Shaping a nanobody against Arabidopsis FAD synthetase 1

An arginine in a target loop stood out at this site, held at its side chain and its backbone by the CDR2 and CDR3 loops of the starting nanobody. It belonged to chloroplastic FAD synthetase 1 (RIBF1) of Arabidopsis thaliana. Every structure and binding outcome described here came from computation, not experiment.

Target sequence: AEGLSPVAGGIVALGKFDALHIGHRELAIQAARIGTPYLLSFVGLAEVLGWKPRAPIVAKCDRKRVLSSWASYCGNIAPVEFEIEFASVRHLNPQQFVEKLSRELRVCGVVAGENYRFGYRASGDASELVRLCKDFGISAYIINSVMDKNQVSVNTEEEDSKSKERGQVSSTRVRHALAAGDVRYVTELLGRPHRVISRTRTQDLTSKRGRISLQTSSLLNLPPGNGVYKACSLIVGDKHPISCKVIVDTSNLYIETEEERFHNSDESQEFQLLGIEFG

Starting nanobody: ELQLVESGGGLVQAGGSLTVSCAASGFTFSDYAMGWSRQAPGKERELVAAITYGGSTYYADTVKGRFTISRDNAKNTLYLQMNSLKPEDTAMYYCAAKPSYWGFDLSDEFDYWGQGTQVTVSG

Predicted structure:
Amino acid sequence: AEGLSPVAGGIVALGKFDALHIGHRELAIQAARIGTPYLLSFVGLAEVLGWKPRAPIVAKCDRKRVLSSWASYCGNIAPVEFEIEFASVRHLNPQQFVEKLSRELRVCGVVAGENYRFGYRASGDASELVRLCKDFGISAYIINSVMDKNQVSVNTEEEDSKSKERGQVSSTRVRHALAAGDVRYVTELLGRPHRVISRTRTQDLTSKRGRISLQTSSLLNLPPGNGVYKACSLIVGDKHPISCKVIVDTSNLYIETEEERFHNSDESQEFQLLGIEFG
Amino acid sequence: ELQLVESGGGLVQAGGSLTVSCAASGFTFSDYAMGWSRQAPGKERELVAAITYGGSTYYADTVKGRFTISRDNAKNTLYLQMNSLKPEDTAMYYCAAKPSYWGFDLSDEFDYWGQGTQVTVSG
Repeated sequence: AEGLSPVAGGIVALGKFDALHIGHRELAIQAARIGTPYLLSFVGLAEVLGWKPRAPIVAKCDRKRVLSSWASYCGNIAPVEFEIEFASVRHLNPQQFVEKLSRELRVCGVVAGENYRFGYRASGDASELVRLCKDFGISAYIINSVMDKNQVSVNTEEEDSKSKERGQVSSTRVRHALAAGDVRYVTELLGRPHRVISRTRTQDLTSKRGRISLQTSSLLNLPPGNGVYKACSLIVGDKHPISCKVIVDTSNLYIETEEERFHNSDESQEFQLLGIEFG
Repeated sequence: ELQLVESGGGLVQAGGSLTVSCAASGFTFSDYAMGWSRQAPGKERELVAAITYGGSTYYADTVKGRFTISRDNAKNTLYLQMNSLKPEDTAMYYCAAKPSYWGFDLSDEFDYWGQGTQVTVSG
């Protein structure tokens, strides 16, 4: 008998979980109401298609922290992310994919958004997912889209909630809000402050006059647009966050703090991970 | 490499109709879902319609029943037929593309846009 997959017996949320925004969180919450929650993600798409990779919204090394923060919404069980190489599923039609979920991965159920598409050339939709899951003995649950939750209308016509100017929460909105430097709106969309991770040479952590200078090339995920951000936190290892001001430009990110002894360099590692929270 | 070129925008009276189109090149059209987004001055960009290679569609509630998205896969061309236009439909309309994979929400995550074509609805 073959060993069980990491998601065997679980309830798998299906989607592209690049931002881990509040819409993604809702899928995890609904999966957790049914059973053990997992997120199933696809990786390696840019390589297969020959596209330039985009900076991720959430640094890969930071994803587990974000998912752990969802435990309180998920019955004290943080959802676990399972990644599938896109090359291994690229040509599967919808039936073949659901067969993989049932027979290879051994999941008990799936949760997907109402506009979910899957299979080769996106030939399967949410209603086909439900039908195929029934045929293969998997439960399927379709979840309504999450709308921008800070929907106190500024319009006098906003008498019902269905016609929202701001619309659906999406990764596209997150990227646009980041590019505009609107970190407060990013916080609303993500349900958390945006955290940028830098893989920083230990020597570069030596502050001169309370200022750290980082190259944007050292960042592991998408920073906000060029600008000055006054209400930020610097996270170094397990230490308390340090209040700071961050200046973002095209080539560099500058961190200014009042504390001149915030760094320590007694780590014997050449590089360290630095967290910068905006907002 | 990837290029999306919109055309067909213009001035139209309220209640009227207009078709915008998008010529796509530099990628395998069948591997992409296509869509139309719009942005009015001072407002956020809104996805109004999307279509998969096989013809499965999404429409925003604000345009459902009035707008029709279609694609001509042989000509690598995307269309948006807009009927019963209202002044609030005034916006820059952008052709959009995303890779047609696996585990995505058709209403989310368009990654590439053209430069847009202006639609102005008067009256």

Numbering ran sequentially along each chain, without an antibody scheme. The arginine was target Arg117. Nearby, binder Trp102 lay among hydrophobic target residues including Phe42, Phe86 and Phe97. The starting nanobody served as the first reference, the best design so far, on which mutations were made and judged.

Round 1 tried Y58N+F104L, and predicted affinity was about unchanged. Binder Tyr58 had rested against target Asn115, whereas asparagine found no lasting partner. Binder Phe104 had packed against target Arg117 and Ala122 and shared a backbone hydrogen bond with the arginine; leucine only grazed them. The pose shifted, and new contacts elsewhere may have offset these losses.

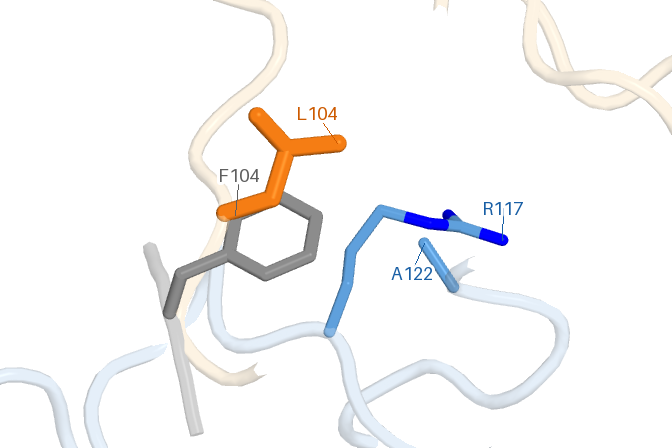
F104L beside target Arg117 and Ala122, with the old side chain gray, the new one orange and target residues blue. These views use one predicted model apiece and draw its polar contacts as dashes; the discussion ignores those that don't recur across predictions.

In round 2, D105H+S107E was predicted to bind about as well as the reference. In CDR3, His105 kept the aspartate's contact with target Asn115, reached Tyr116 and hydrogen-bonded to the Gly113 backbone. Binder Glu107 kept the serine's hydrogen bond to target Asn115 but lost the one to Gln168. Neither mutation was kept.

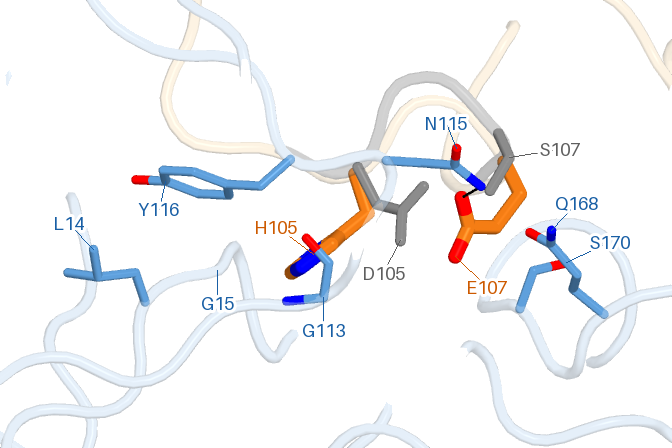
D105H+S107E near target Gly113, Asn115, Tyr116 and Gln168.

Round 3 combined Y53S+S100T+E109D, leaving predicted affinity level and the reference in place. Binder Ser53 added a hydrogen bond to the backbone of target Arg121, while binder Thr100 leaned on that arginine as serine had. Shortening binder Glu109 to aspartate kept the salt bridge to target Lys16 and added one to Arg54, but gave up packing against Ser171.

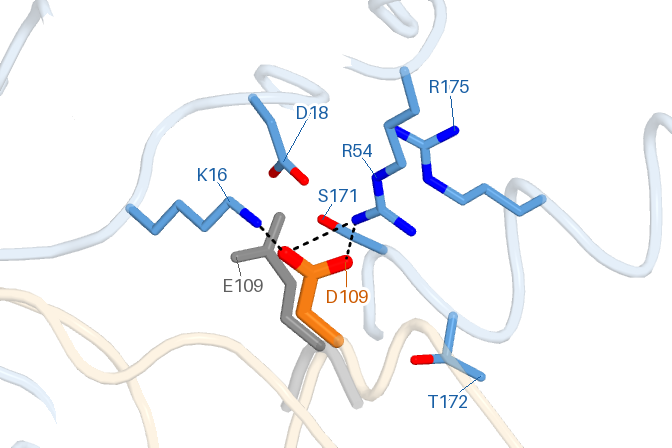
E109D among target Lys16, Asp18, Arg54 and Thr172.

With K98G+E109D in round 4, predicted affinity was slightly higher, and this became the reference. Binder Lys98 had lacked a steady target contact, and glycine merely brushed target Trp51. Binder Asp109 again paired with both Lys16 and Arg54 of the target, and it hydrogen-bonded to Thr172. A short acid plausibly suited these basic neighbours, but it had brought no gain in round 3, so the credit could not be assigned.

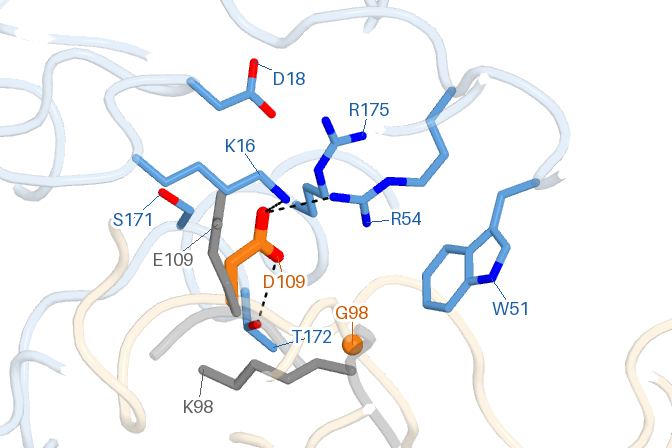
K98G+E109D with target Lys16, Trp51, Arg54 and Thr172.

Round 5 introduced Y32W+S100W, with no real change in predicted binding. Binder Trp32 lost the tyrosine's hydrogen bond to target Trp51 but packed against both Trp51 and Leu49. Binder Trp100 reached target Lys16, where serine had only skimmed Arg121 and Ala122. The larger rings brought no net benefit and were set aside.

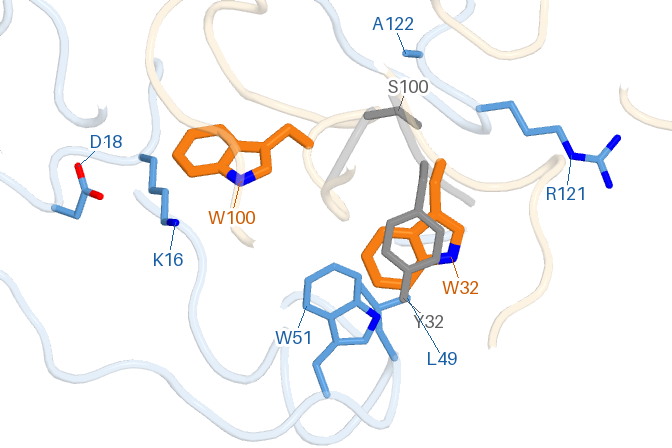
Y32W+S100W near target Lys16, Leu49, Trp51 and Arg121.

The round 6 design, G98K+S100D, was predicted to bind worse and was dropped. The restored binder Lys98 made no steady target contact, and binder Asp100 stayed as marginal to target Arg121 and Ala122 as serine had been. These contacts explained little, although binder Tyr32 lost its packing against target Trp51 and binder Trp102 lost target Arg90.

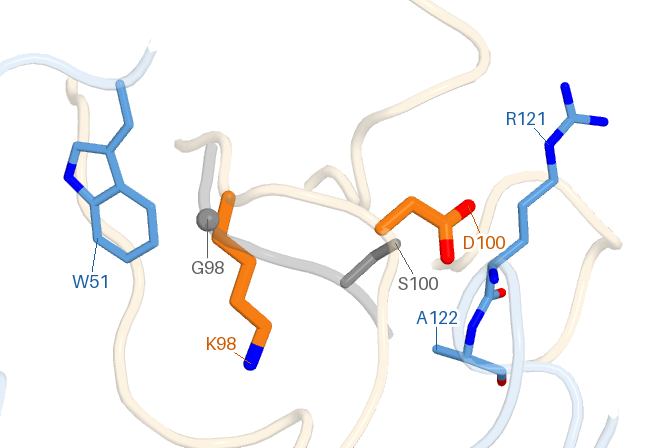
G98K+S100D with target Trp51, Arg121 and Ala122.

Round 7 tested S30Y+Y101W, and predicted affinity held steady. Binder position 30 remained at the fringe of target Arg121. Binder Trp101 kept the tyrosine's contacts with target Leu49 and Phe86 and extended to Tyr120 and Arg121. However, binder Ser56 and Gly103 lost hydrogen bonds to target Arg117, perhaps cancelling the added packing. The reference stood.

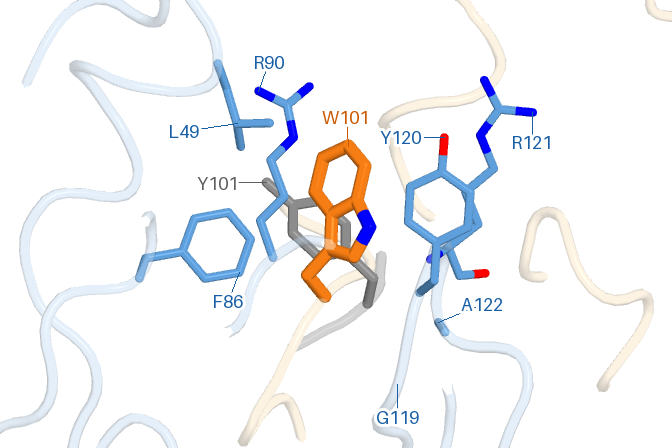
Y101W among target Leu49, Phe86, Tyr120 and Arg121.

G98K+F110W, in round 8, was predicted to bind slightly better and became the reference. Binder Lys98 again had no lasting target partner. The backbone of binder residue 110, already hydrogen-bonded to target Thr172, now also bonded to Arg54. Since the new contact used the main chain, any benefit of the larger ring may have come through positioning the loop.

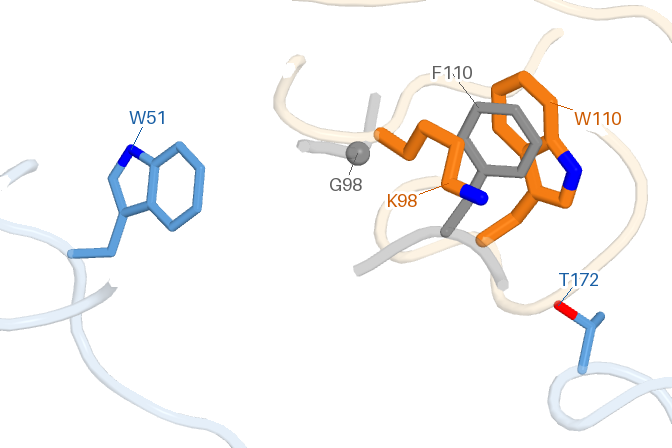
G98K+F110W beside target Trp51 and Thr172.

Round 9 made Y53S+D108E+W110F; predicted affinity was lower, and the reference stayed. Binder Ser53 again bonded to the backbone of target Arg121. Binder Asp108 had hydrogen-bonded to target His21, His24 and Ser171, but the longer glutamate only rested against Ser170. Binder Phe110 lacked the backbone bonds seen with tryptophan. Lost polar contacts along this stretch of CDR3 were a plausible cause.

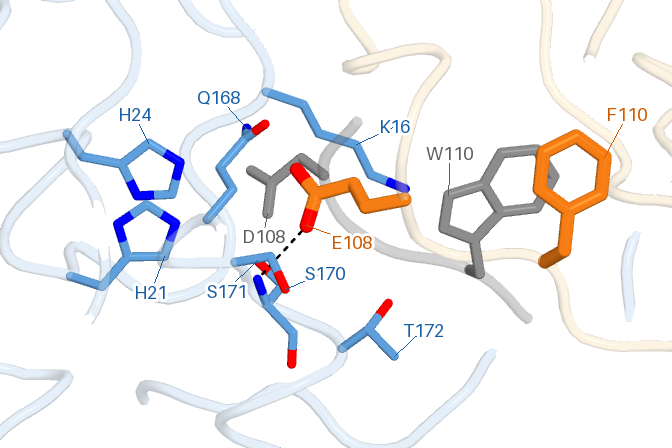
D108E+W110F near target His21, His24, Ser170, Ser171 and Thr172.

Round 10 made Y53S+S107T+D108E; predicted affinity was slightly higher, and all three were carried forward. With the small Ser53 replacing tyrosine, binder residues 52 to 54 each hydrogen-bonded to the backbone of target Arg121. Binder Thr107 traded the serine's hydrogen bonds for packing against target Asn115. Binder Glu108 lost the target histidines but this time bonded to Ser171. The design differed from round 9 at both 107 and 110, so neither position alone could be said to explain the reversal.

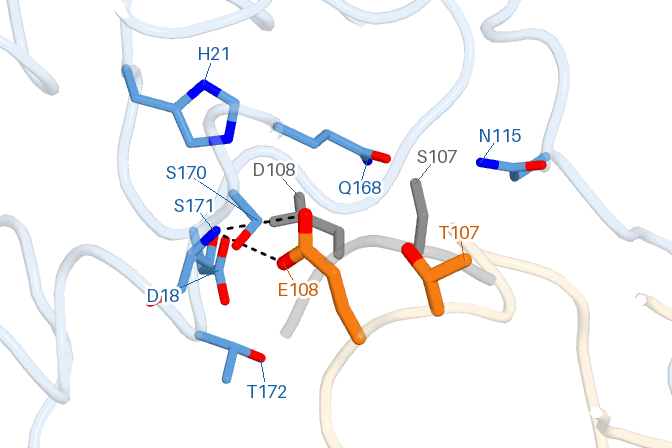
S107T+D108E with target Asn115, Gln168, Ser170 and Ser171.

In round 11, T52E+Y58Q+S100Y+Y101F was predicted to bind far worse and was discarded. Binder Glu52 gained a salt bridge to target Arg117 but surrendered the threonine's hydrogen bonds to the Arg121 and Ala122 backbone. Binder Gln58 lost target Asn115. Binder Tyr100 settled against target Arg121 and Ala122, and binder Phe101 exchanged target Leu49 for Lys16, Leu45 and Phe86. The pose shifted, and binder Gly54, Ser56 and Thr57 lost hydrogen bonds too, suggesting that the new contacts could not replace the close fit of CDR2.

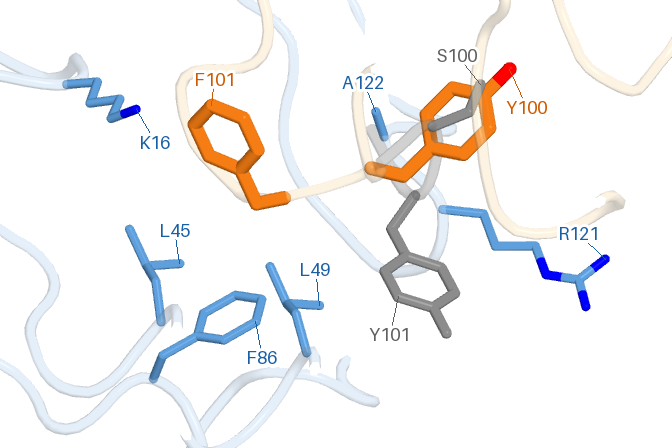
S100Y+Y101F near target Lys16, Leu45, Leu49, Phe86 and Arg121, with the old binder laid onto the new pose.

Round 12 brought S30D+D31Y+G35S+W110F, and predicted affinity was far higher, giving a new reference. In CDR1, Ser30 and Asp31 had only skirted target Arg121. Now binder Asp30 formed a salt bridge with it, while binder Tyr31 lay against target Leu49 and Trp51. Binder position 35 made no steady target contact before or after. Binder Trp110 had by then lost its contacts, and phenylalanine only brushed target Thr172 and His176. An acid facing the arginine and a ring facing the hydrophobic patch offered the likeliest explanation, though no mutation was isolated.

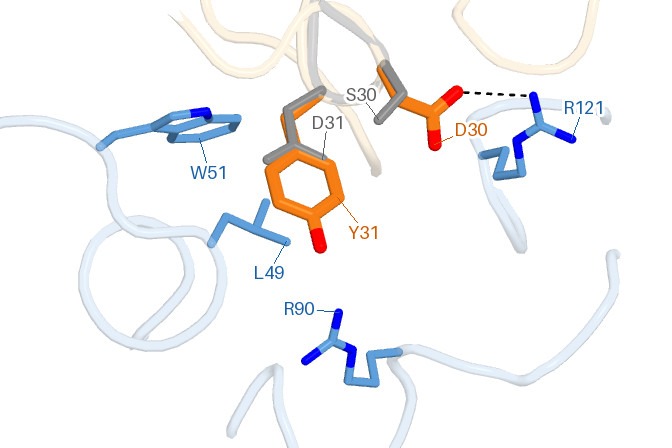
S30D+D31Y near target Leu49, Trp51 and Arg121, with the old binder laid onto the new pose.

For S100D+D109S in round 13, predicted affinity was far lower, and neither was kept. Binder Ser100 had scarcely met target Trp51, but binder Asp109 had by now held a salt bridge to target Arg173 and hydrogen bonds to Ser170 and Thr172. The mutant could not be placed reliably, so its contacts were unknown. Removing the acid at 109 may have hurt, but Asp100 had also appeared in the setback of round 6.

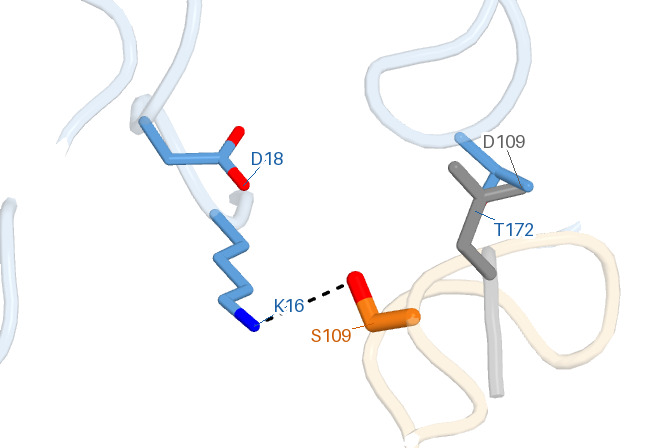
D109S near target Lys16, Asp18 and Thr172, with the old binder laid onto the new pose.

Round 14 tested D109Q alone, which was predicted to bind worse. Glutamine preserved the packing and backbone hydrogen bond with target Thr172 but lost the Arg173 salt bridge and the Ser170 hydrogen bond. Here the effect belonged to one mutation, and the missing negative charge was the likely reason, although glutamine is also longer. Binder Asp109 stayed.

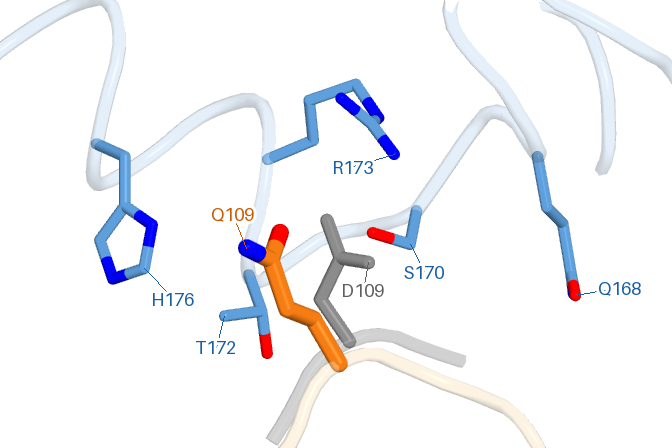
D109Q beside target Ser170, Thr172 and Arg173.

S56T+T107S, in round 15, gave far lower predicted affinity and was rejected. Binder Thr56 lost the serine's hydrogen bond to target Arg117, and neighbouring binder Thr52 and Thr57 also lost contacts with that arginine. Binder Thr107 had been hydrogen-bonded to target Asn115 and Gln168 in the reference, whereas serine only grazed Gln168. The added methyl group at 56 may have disturbed the fit around the arginine.

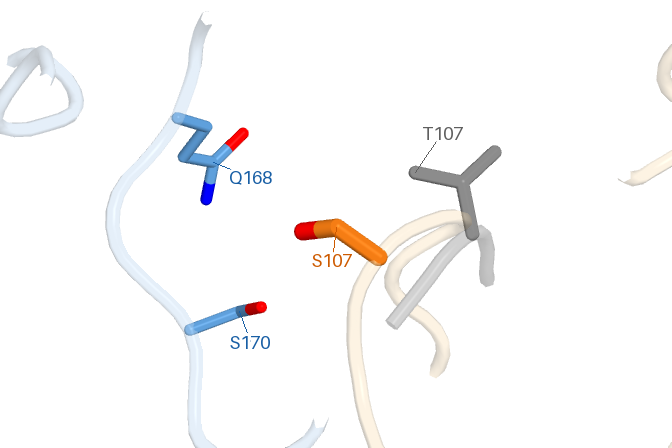
T107S near target Gln168 and Ser170, with the old binder laid onto the new pose.

Round 16 paired G54S+T107S and was predicted to bind much like the reference, which was retained. Binder Ser54 kept the glycine's backbone bond to target Arg121, added bonds to the Arg121 and Ala122 backbone, and reached Ser123. Binder Ser107 this time preserved the threonine's contacts. That pointed toward S56T as the trouble in round 15, unless Ser54 was masking a cost here.

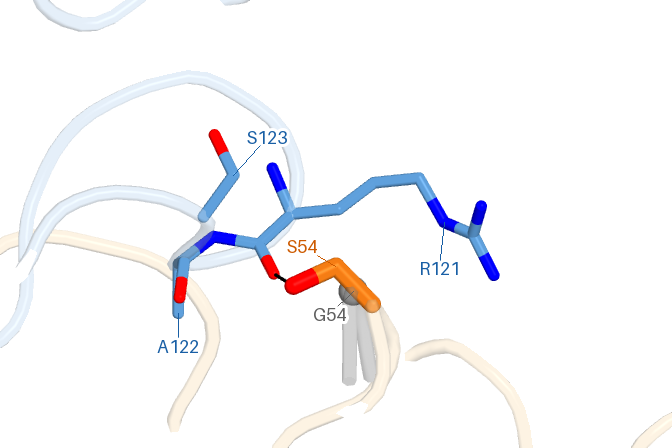
G54S beside target Arg121, Ala122 and Ser123.

The best design overall was that of round 12, predicted to bind far better than the start, with a confidently modelled interface. It carried S30D+D31Y+G35S+Y53S+S107T+D108E+E109D, positions 98 and 110 having returned to their original residues.

Final nanobody: ELQLVESGGGLVQAGGSLTVSCAASGFTFDYYAMSWSRQAPGKERELVAAITSGGSTYYADTVKGRFTISRDNAKNTLYLQMNSLKPEDTAMYYCAAKPSYWGFDLTEDFDYWGQGTQVTVSG

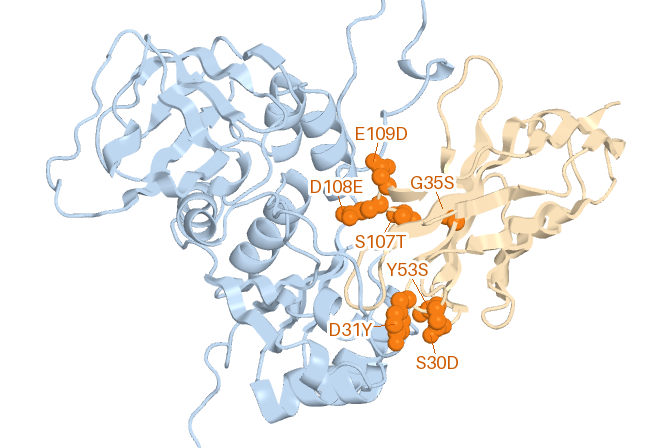
The whole final complex, with the target pale blue, the binder pale orange and side chains that differ from the start as orange spheres.

Taken together, the predictions favored a binder that fitted closely along the target loop from Asn115 to Ala122. That meant small residues in CDR2, namely Thr52, Ser53, glycine or serine at 54, and Ser56, along with CDR3 backbone hydrogen bonds and a small hydroxyl side chain at binder position 107. Binder Trp102 occupied the hydrophobic pocket, though no alternative was tried, and aromatic binder residues 31, 32 and 101 covered the patch formed by target Leu49 and Trp51. Aspartate was favored at binder position 109, facing basic target residues, and probably at 30, facing target Arg121. The predictions argued against neutralizing binder position 109 and, less directly, against aspartate at 100 or larger side chains at 52 and 56. Bigger rings at binder positions 32, 100 and 101 brought no net gain in the combinations tried.